# Designing a minibinder against RuvX

How does a small protein grip a surface that mixes exposed backbone, greasy side chains and charges? It has to cover the nonpolar patches without stranding polar groups away from both water and a partner. That is the problem posed by this site on RuvX, a Holliday junction resolvase from Actinomycetes.

Target sequence: MSGFRRGVRLGIDVGKARVGVSRCDPDGMLAVPVETVPRSDSSIERIAELAREWEPLEFVVGLPVNMRGEETPATTDAREFAAQLGRRRGVPVRMVDERLST

Starting binder, 90 residues: MKIDKDGNLVIRVSLKDIMHLSTLDILKIIAKANKELKEEAEKRGLIPIMEVEFPDGEIEAMDFGEDWLWKNMKFQMRVWNKIEKIKKQQ

Backbone model:
Amino acid sequence: MSGFRRGVRLGIDVGKARVGVSRCDPDGMLAVPVETVPRSDSSIERIAELAREWEPLEFVVGLPVNMRGEETPATTDAREFAAQLGRRRGVPVRMVDERLST
Amino acid sequence: MKIDKDGNLVIRVSLKDIMHLSTLDILKIIAKANKELKEEAEKRGLIPIMEVEFPDGEIEAMDFGEDWLWKNMKFQMRVWNKIEKIKKQQ
């Protein structure tokens, strides 16, 4: 399908105690850890610093809904975090439904 | 690579014989398998299922039918973390 924009992405895994930051290659084939950022009032600033270093095309943030697509407290937390991240200019934020098969 | 009961295209990578490799090299093997799965599934119009079997017999699986990029990133980080946990216990 045409329309895939090649470029580095930073993956953001929002947790209560830590935020996982990963990076994938421009074709999206290999992802590696970049940093585990402690969850604090400074987390967004640290991620902005990582974005200046890696120059991602976008942030990709997981949205942890339950299997029925219903919001949970984790969903609200991830959405709020993504909103704060998105208020920083220059790097779009893409939210992705985390419903995964097991 | 095989078709499961639901008609989905499945690839399984077993880690038991390659745990001696670096975590990055293991991830490269998995990423290559996932790329081949994605390409073949697109050709056949099938839903791609990736499975990774760990030495303890546990299987991590992912349906890559939609949101391939994020699912691949998430899946690879889950596998990375589990490999590292296993290596730390050894």

The structures and binding effects described here all come from computation, not experiment.

At the start, the binder's second helix lies across the target's strands, while its first helix meets the target loop carrying M29 and L30. Every mutation is in the binder. Each trial is compared with the parent sequence, the best design so far, which changes only when a variant improves on it.

## Trial 1

Does W80L help, hurt or make no difference? It is predicted to hurt.

Binder W80, in the second helix, rests against target P33, and leucine still reaches that residue. A proline ring stacks well on an aromatic face, so the smaller, branched leucine probably makes a poorer version of the same contact.

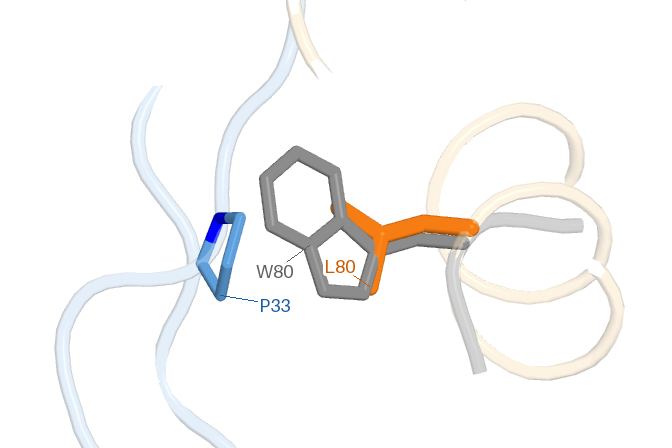
W80L beside target P33, with the old side chain gray, the new one orange and the target blue. Dashes in these pictures mark polar contacts in a single prediction; only those that persist from model to model count as bonds in the text.

## Trial 2

Is the K35M variant better, worse or tied? The prediction is a tie, so K35 stays.

Lysine and methionine at this first-helix position both lie against target M29. The contact probably uses lysine's hydrocarbon stem, which methionine replaces without adding much.

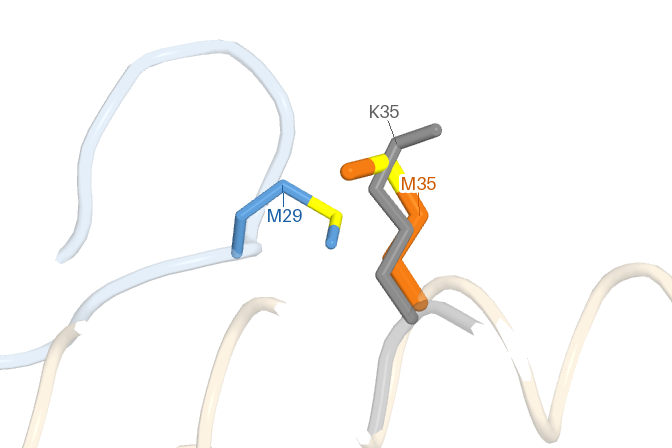
K35M with target M29.

## Trial 3

Do L69S and K71M raise, lower or preserve binding? They lower predicted binding.

Both sit in the second helix. Binder L69 covers target R9 and G28, whereas serine only grazes target F4 and R94. Methionine at 71 keeps lysine's contact with target L100. The lost leucine surface is the likelier cause, though the pair cannot be separated.

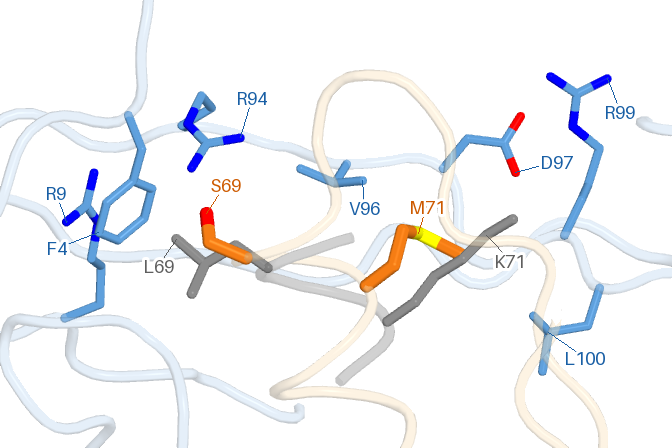
L69S and K71M among target residues including F4, R9, R94 and L100.

## Trial 4

What is expected of D67M, W70L and K71T relative to the parent sequence? Binding is likely impaired.

Binder W70 spreads from the second helix across target G11, V60, G62, V96 and E98. Glycines have no side chain, leaving room for a broad ring. Leucine reaches only target V60, R94 and V96. The loop mutation D67M also gives up target V96, and K71T lets go of target L100. The vacated tryptophan site is a plausible cause, but not an isolated one.

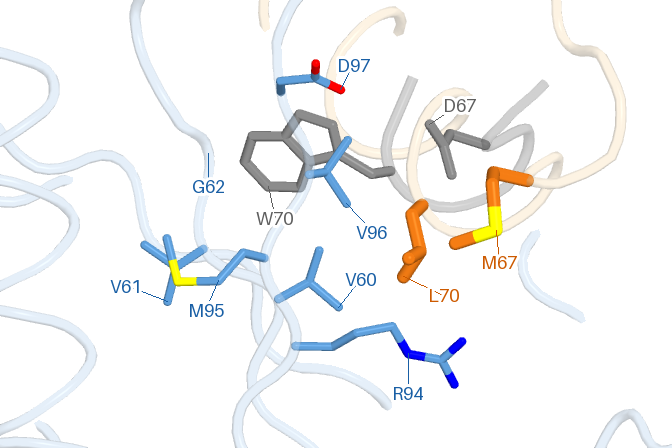
W70L and D67M near target V60, G62, R94 and V96.

## Trial 5

Do L27P, R78H and W80Q help, hurt or leave things unchanged? They are predicted to hurt badly.

Glutamine at 80 trades the contact with target P33 for a hydrogen bond to the backbone of target A31. Histidine at 78, also in the second helix, gains contact with target L100. Proline at 27 remains marginal to the interface but may distort the first helix, since it lacks a backbone NH. The binder settles differently, and its W70 leaves target G62 and E98.

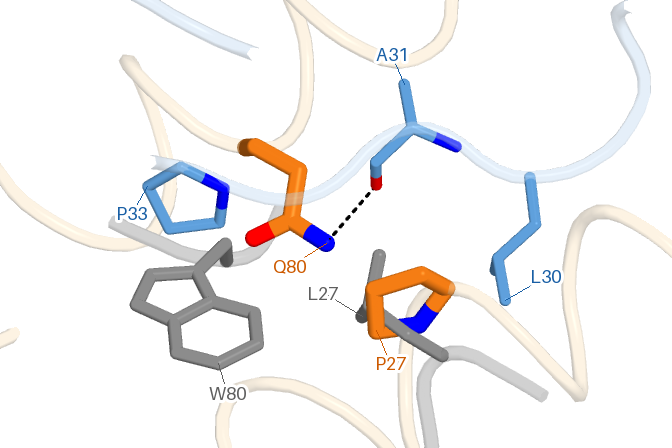
W80Q and L27P with target L30, A31 and P33.

## Trial 6

Is the variant with A61D and M73G better, worse or tied? It is computed to be worse.

Binder M73 extends from the second helix to target G11, S22, R23, C24 and A31. Glycine retains only a faint touch on target A31, probably leaving a hollow and loosening the helix. Strand position 61 skims target T102 as either alanine or aspartate, so the contacts point toward M73G.

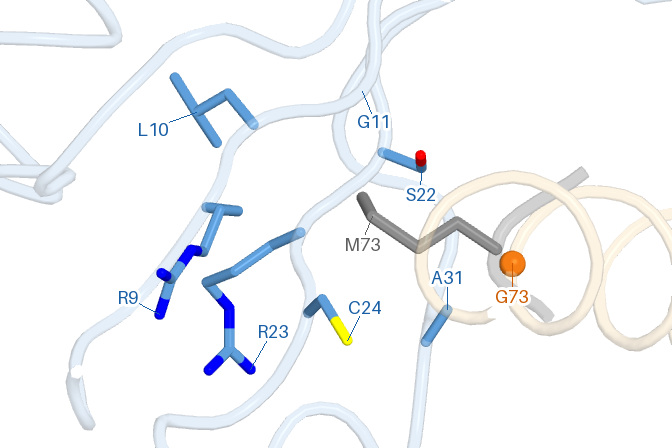
M73G facing target G11, S22, R23, C24 and A31.

## Trial 7

Do W70L, M73V and M77G raise, lower or preserve binding? They sharply lower it in the prediction.

The model finds no reliable placement for this variant, so its contacts cannot be read. In the parent sequence, these residues form a nonpolar stripe along the second helix, with binder M77 covering target S22, A31, V32 and P33. Shrinking them together presumably removes too much of the binding face.

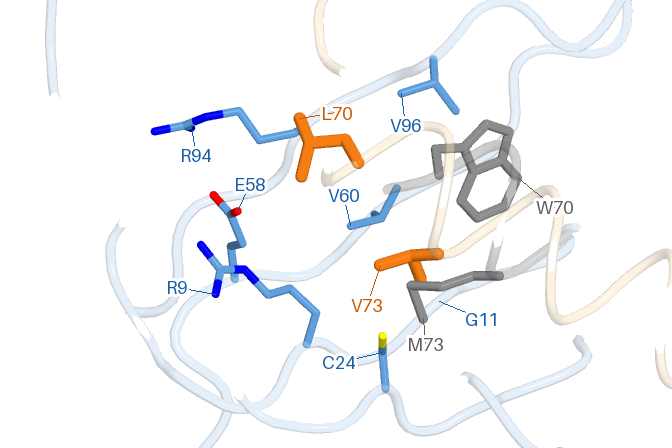
W70L and M73V with target residues including G11, C24, V60 and V96.

## Trial 8

How should L27M and M50K compare with the parent sequence? Binding is likely improved, and both mutations carry forward.

Position 27, in the first helix, only brushes target L30 and A31 before and after. Position 50, in a strand, makes no lasting contact either way. Elsewhere, binder A31 and K38 gain target M29 and binder W68 gains target F4, while binder K28 leaves target L30 and N72 loses a backbone hydrogen bond. The mutated residues' own contacts do not explain the gain.

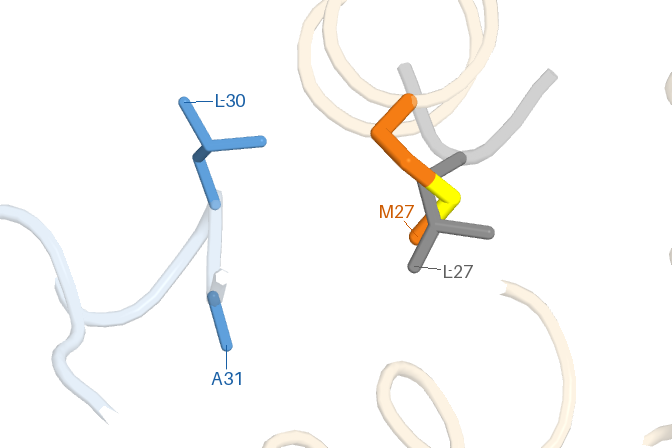
L27M near target L30 and A31.

## Trial 9

Do A31G, N34F and M73T help, hurt or do neither? The prediction is that they hurt greatly.

In the first helix, glycine gives up most of binder A31's contact with target M29 and L30, and phenylalanine at 34 finds no partner. Threonine at 73 only skims the patch that methionine fills, probably because it is too short. The binder moves, and its W70 loses target G11 and I12. Any of these mutations may contribute.

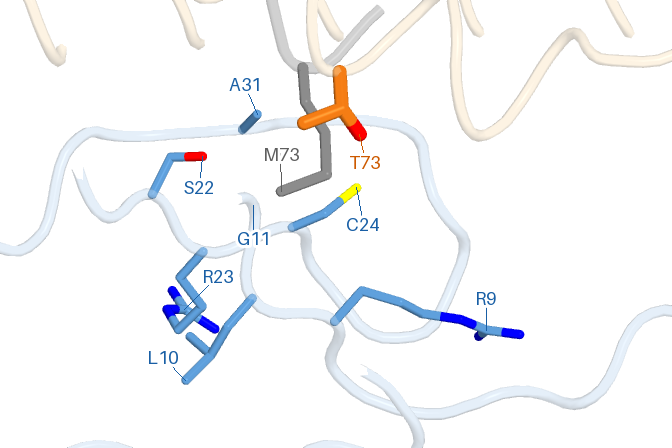
M73T opposite target R9, G11, S22, R23, C24 and A31.

## Trial 10

Is the variant with A31E, K35R and M77F better, worse or tied? It is predicted to be far worse.

Arginine at 35 forms salt bridges with target D25 and D27, but glutamate at 31 puts a like charge beside target D25. Phenylalanine at 77 abandons methionine's contacts and merely grazes target D13, perhaps because a rigid ring cannot follow the same contour. New salt bridges do not guarantee a better design overall.

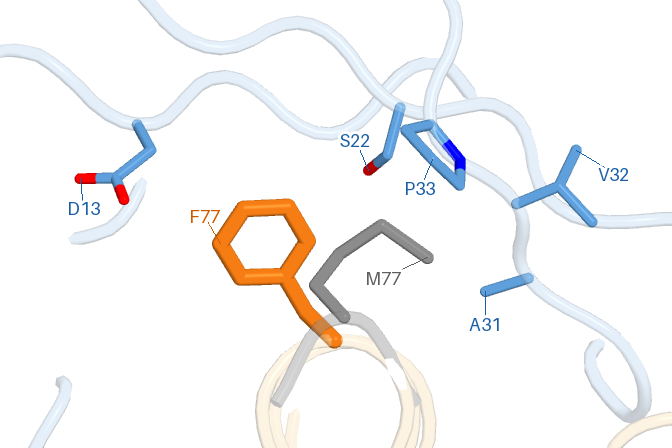
M77F with target D13, S22, A31, V32 and P33.

## Trial 11

Do L69Y and K71G raise, lower or preserve binding? Modelled binding falls steeply.

Tyrosine keeps leucine's contact with target R9 and adds target D27 and G28, while glycine loses lysine's contact with target S101. The binder changes position, and its A31 and K38 come away from target M29. The larger ring may push the helix aside, or glycine may destabilize it.

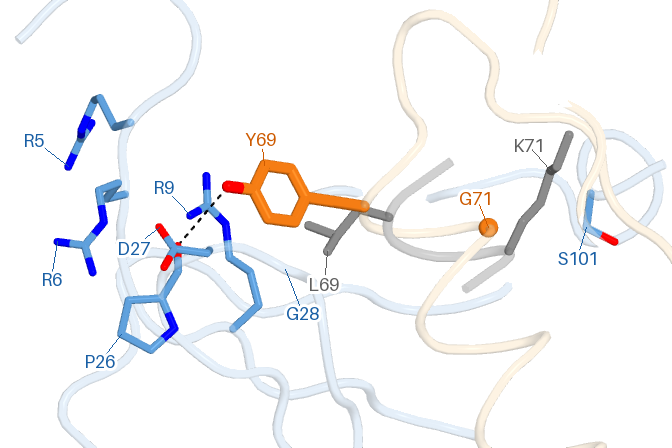
L69Y and K71G near target R9, D27, G28 and S101.

## Trial 12

What is the expected effect of K38F, M62V and F64L? Binding likely improves, and this variant becomes the parent sequence.

Binder K38, in the first helix, touches target M29. Phenylalanine there reaches both target M1 and M29, and aromatic rings pair well with methionine. Binder N34 also closes onto target M29. Strand position 62 stays clear of the target, and loop position 64 loses a slight touch on target M29. K38F offers the most visible explanation, though the others could help through the binder's fold.

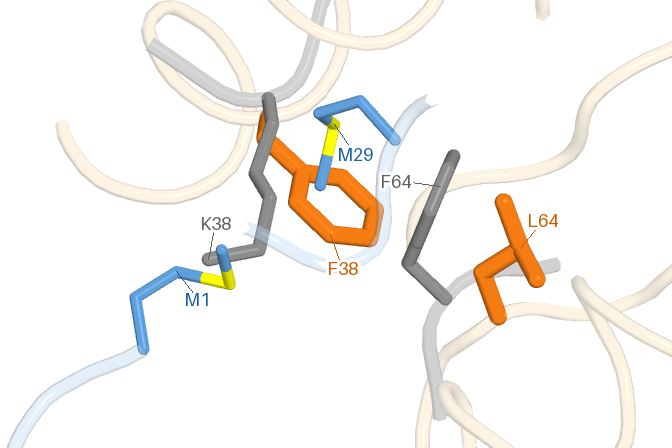
K38F and F64L with target M1 and M29.

## Trial 13

Do L24I and L69R help, hurt or change nothing? They are predicted to hurt severely.

First-helix position 24 grazes target L30 and V32 with either side chain. Arginine at 69 leaves target R9, meets target F4 and hydrogen-bonds to the backbone of target D27. The binder is displaced, and its A31 and K35 lose target M29. Repulsion between the new arginine and target R9 may be responsible.

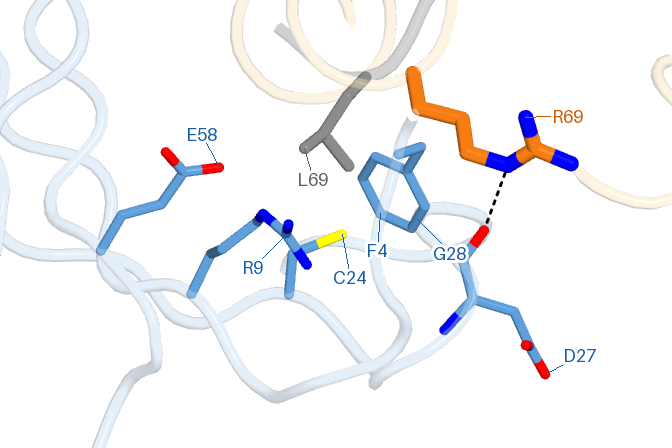
L69R among target F4, R9, D27 and G28.

## Trial 14

Is the variant with K71L and Q76E better, worse or tied? It is computed to be much worse.

No trustworthy binding arrangement emerges. In the parent sequence, binder K71 touches target S101, and Q76, in the same helix, hydrogen-bonds to the backbone of target M29 and A31. Glutamate cannot donate hydrogen bonds as glutamine's amide does, and it would bring a charge against that backbone. This is a reasonable explanation, although K71L may share the blame.

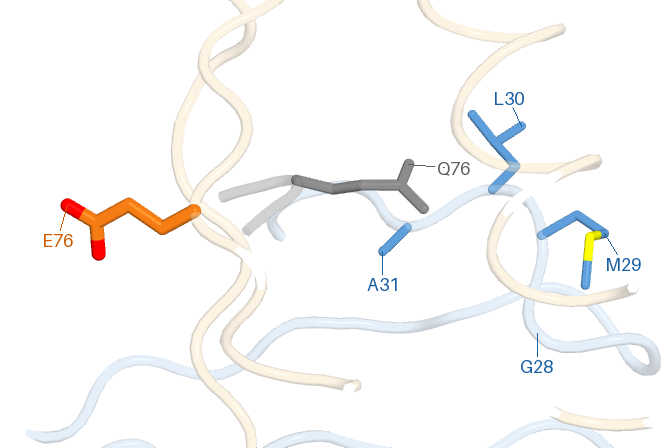
Q76E laid onto the parent sequence's pose, beside target G28, M29, L30 and A31.

## Trial 15

Does L21E raise, lower or preserve binding? It raises predicted binding and is kept.

Neither leucine nor glutamate at this loop position stays in touch with the target. Elsewhere, binder W70 gains contact with target D13, and binder K74 forms a salt bridge to it. Glutamate may suit an exposed loop better than leucine, but the contacts do not show how the effect arises.

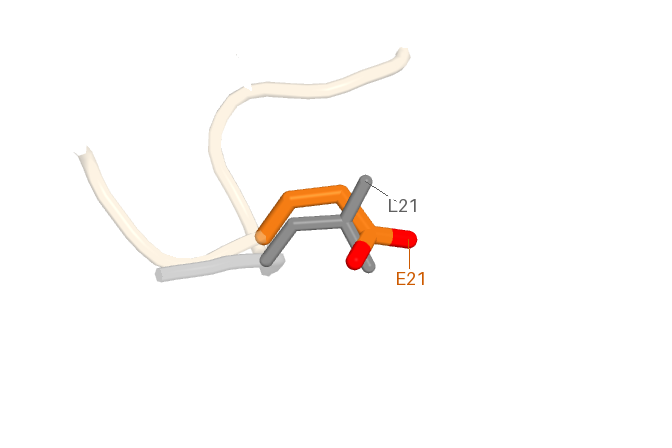
L21E, with no target residue close enough to draw.

## Trial 16

What does K71R do relative to the parent sequence? Binding is likely comparable, so K71 remains.

Lysine only brushes target S101, whereas arginine lies against target L100 and hydrogen-bonds to its backbone. At this edge of the interface, the new bond may simply replace one with water.

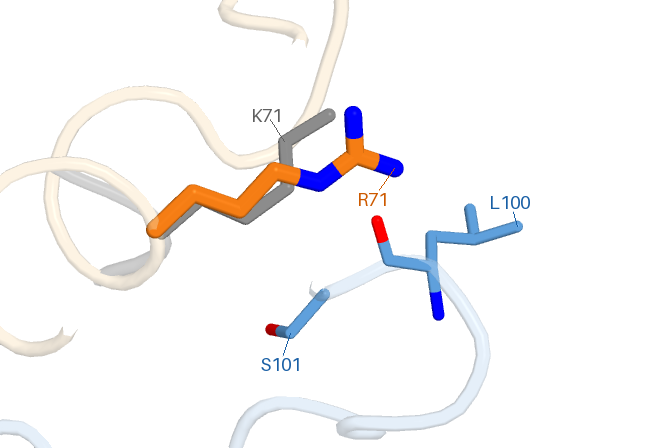
K71R with target L100 and S101.

## Trial 17

Do W68N, L69I and Q76S help, hurt or leave binding alone? The model predicts that they hurt heavily.

Binder W68, in the second helix, covers target M1, F4, G28 and M29, and asparagine holds none of them. Isoleucine at 69 keeps target F4 but exchanges R9 for G28. Serine at 76 still touches target A31 but loses glutamine's backbone hydrogen bonds. Nonpolar cover and polar anchoring disappear together, so their costs cannot be separated.

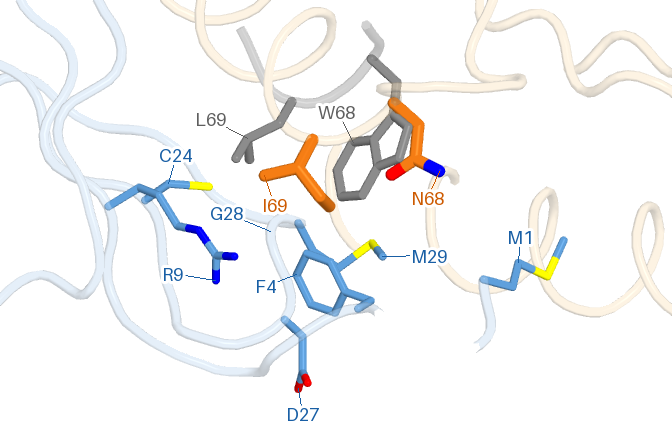
L69I and W68N near target M1, F4, R9, G28 and M29.

## What this target asks of a binder

The best design comes from trial 15 and carries L21E, L27M, K38F, M50K, M62V and F64L. It is predicted to bind far better than the start, with a confidently modelled interface.

Final sequence: MKIDKDGNLVIRVSLKDIMHESTLDIMKIIAKANKELFEEAEKRGLIPIKEVEFPDGEIEAVDLGEDWLWKNMKFQMRVWNKIEKIKKQQ

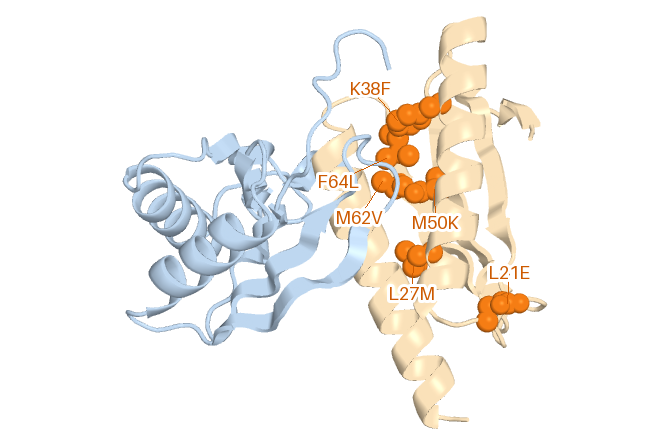
The final complex, with the target pale blue, the binder pale orange and side chains that differ from the start shown as orange spheres.

The predictions favor an intact second helix with large nonpolar side chains: W68 over target M1, F4 and M29, W70 over the glycine-bearing strands, flexible M73 and M77 along target S22 and A31, and W80 against target P33. They also favor medium-sized L69 beside target F4 and R9. Of these, only W80 is tested alone.

Polar groups appear most useful where they have matching partners. Binder N72 and Q76 offer amides to the target's backbone at G28, M29 and A31, and binder K74 pairs with target D13 and E98. On the first helix, the favored design surrounds target M29 with a small A31, N34, a long side chain at 35 and aromatic F38. Position 35 accepts lysine or methionine, position 71 accepts lysine or arginine, and glutamate beats leucine at position 21, away from the interface.

The predictions disfavor variants that shrink the central side chains, put glycine or proline in the helices, replace L69, or bring acids to binder positions 31 and 76. An added hydrogen bond or salt bridge does not appear to make up for lost nonpolar contact.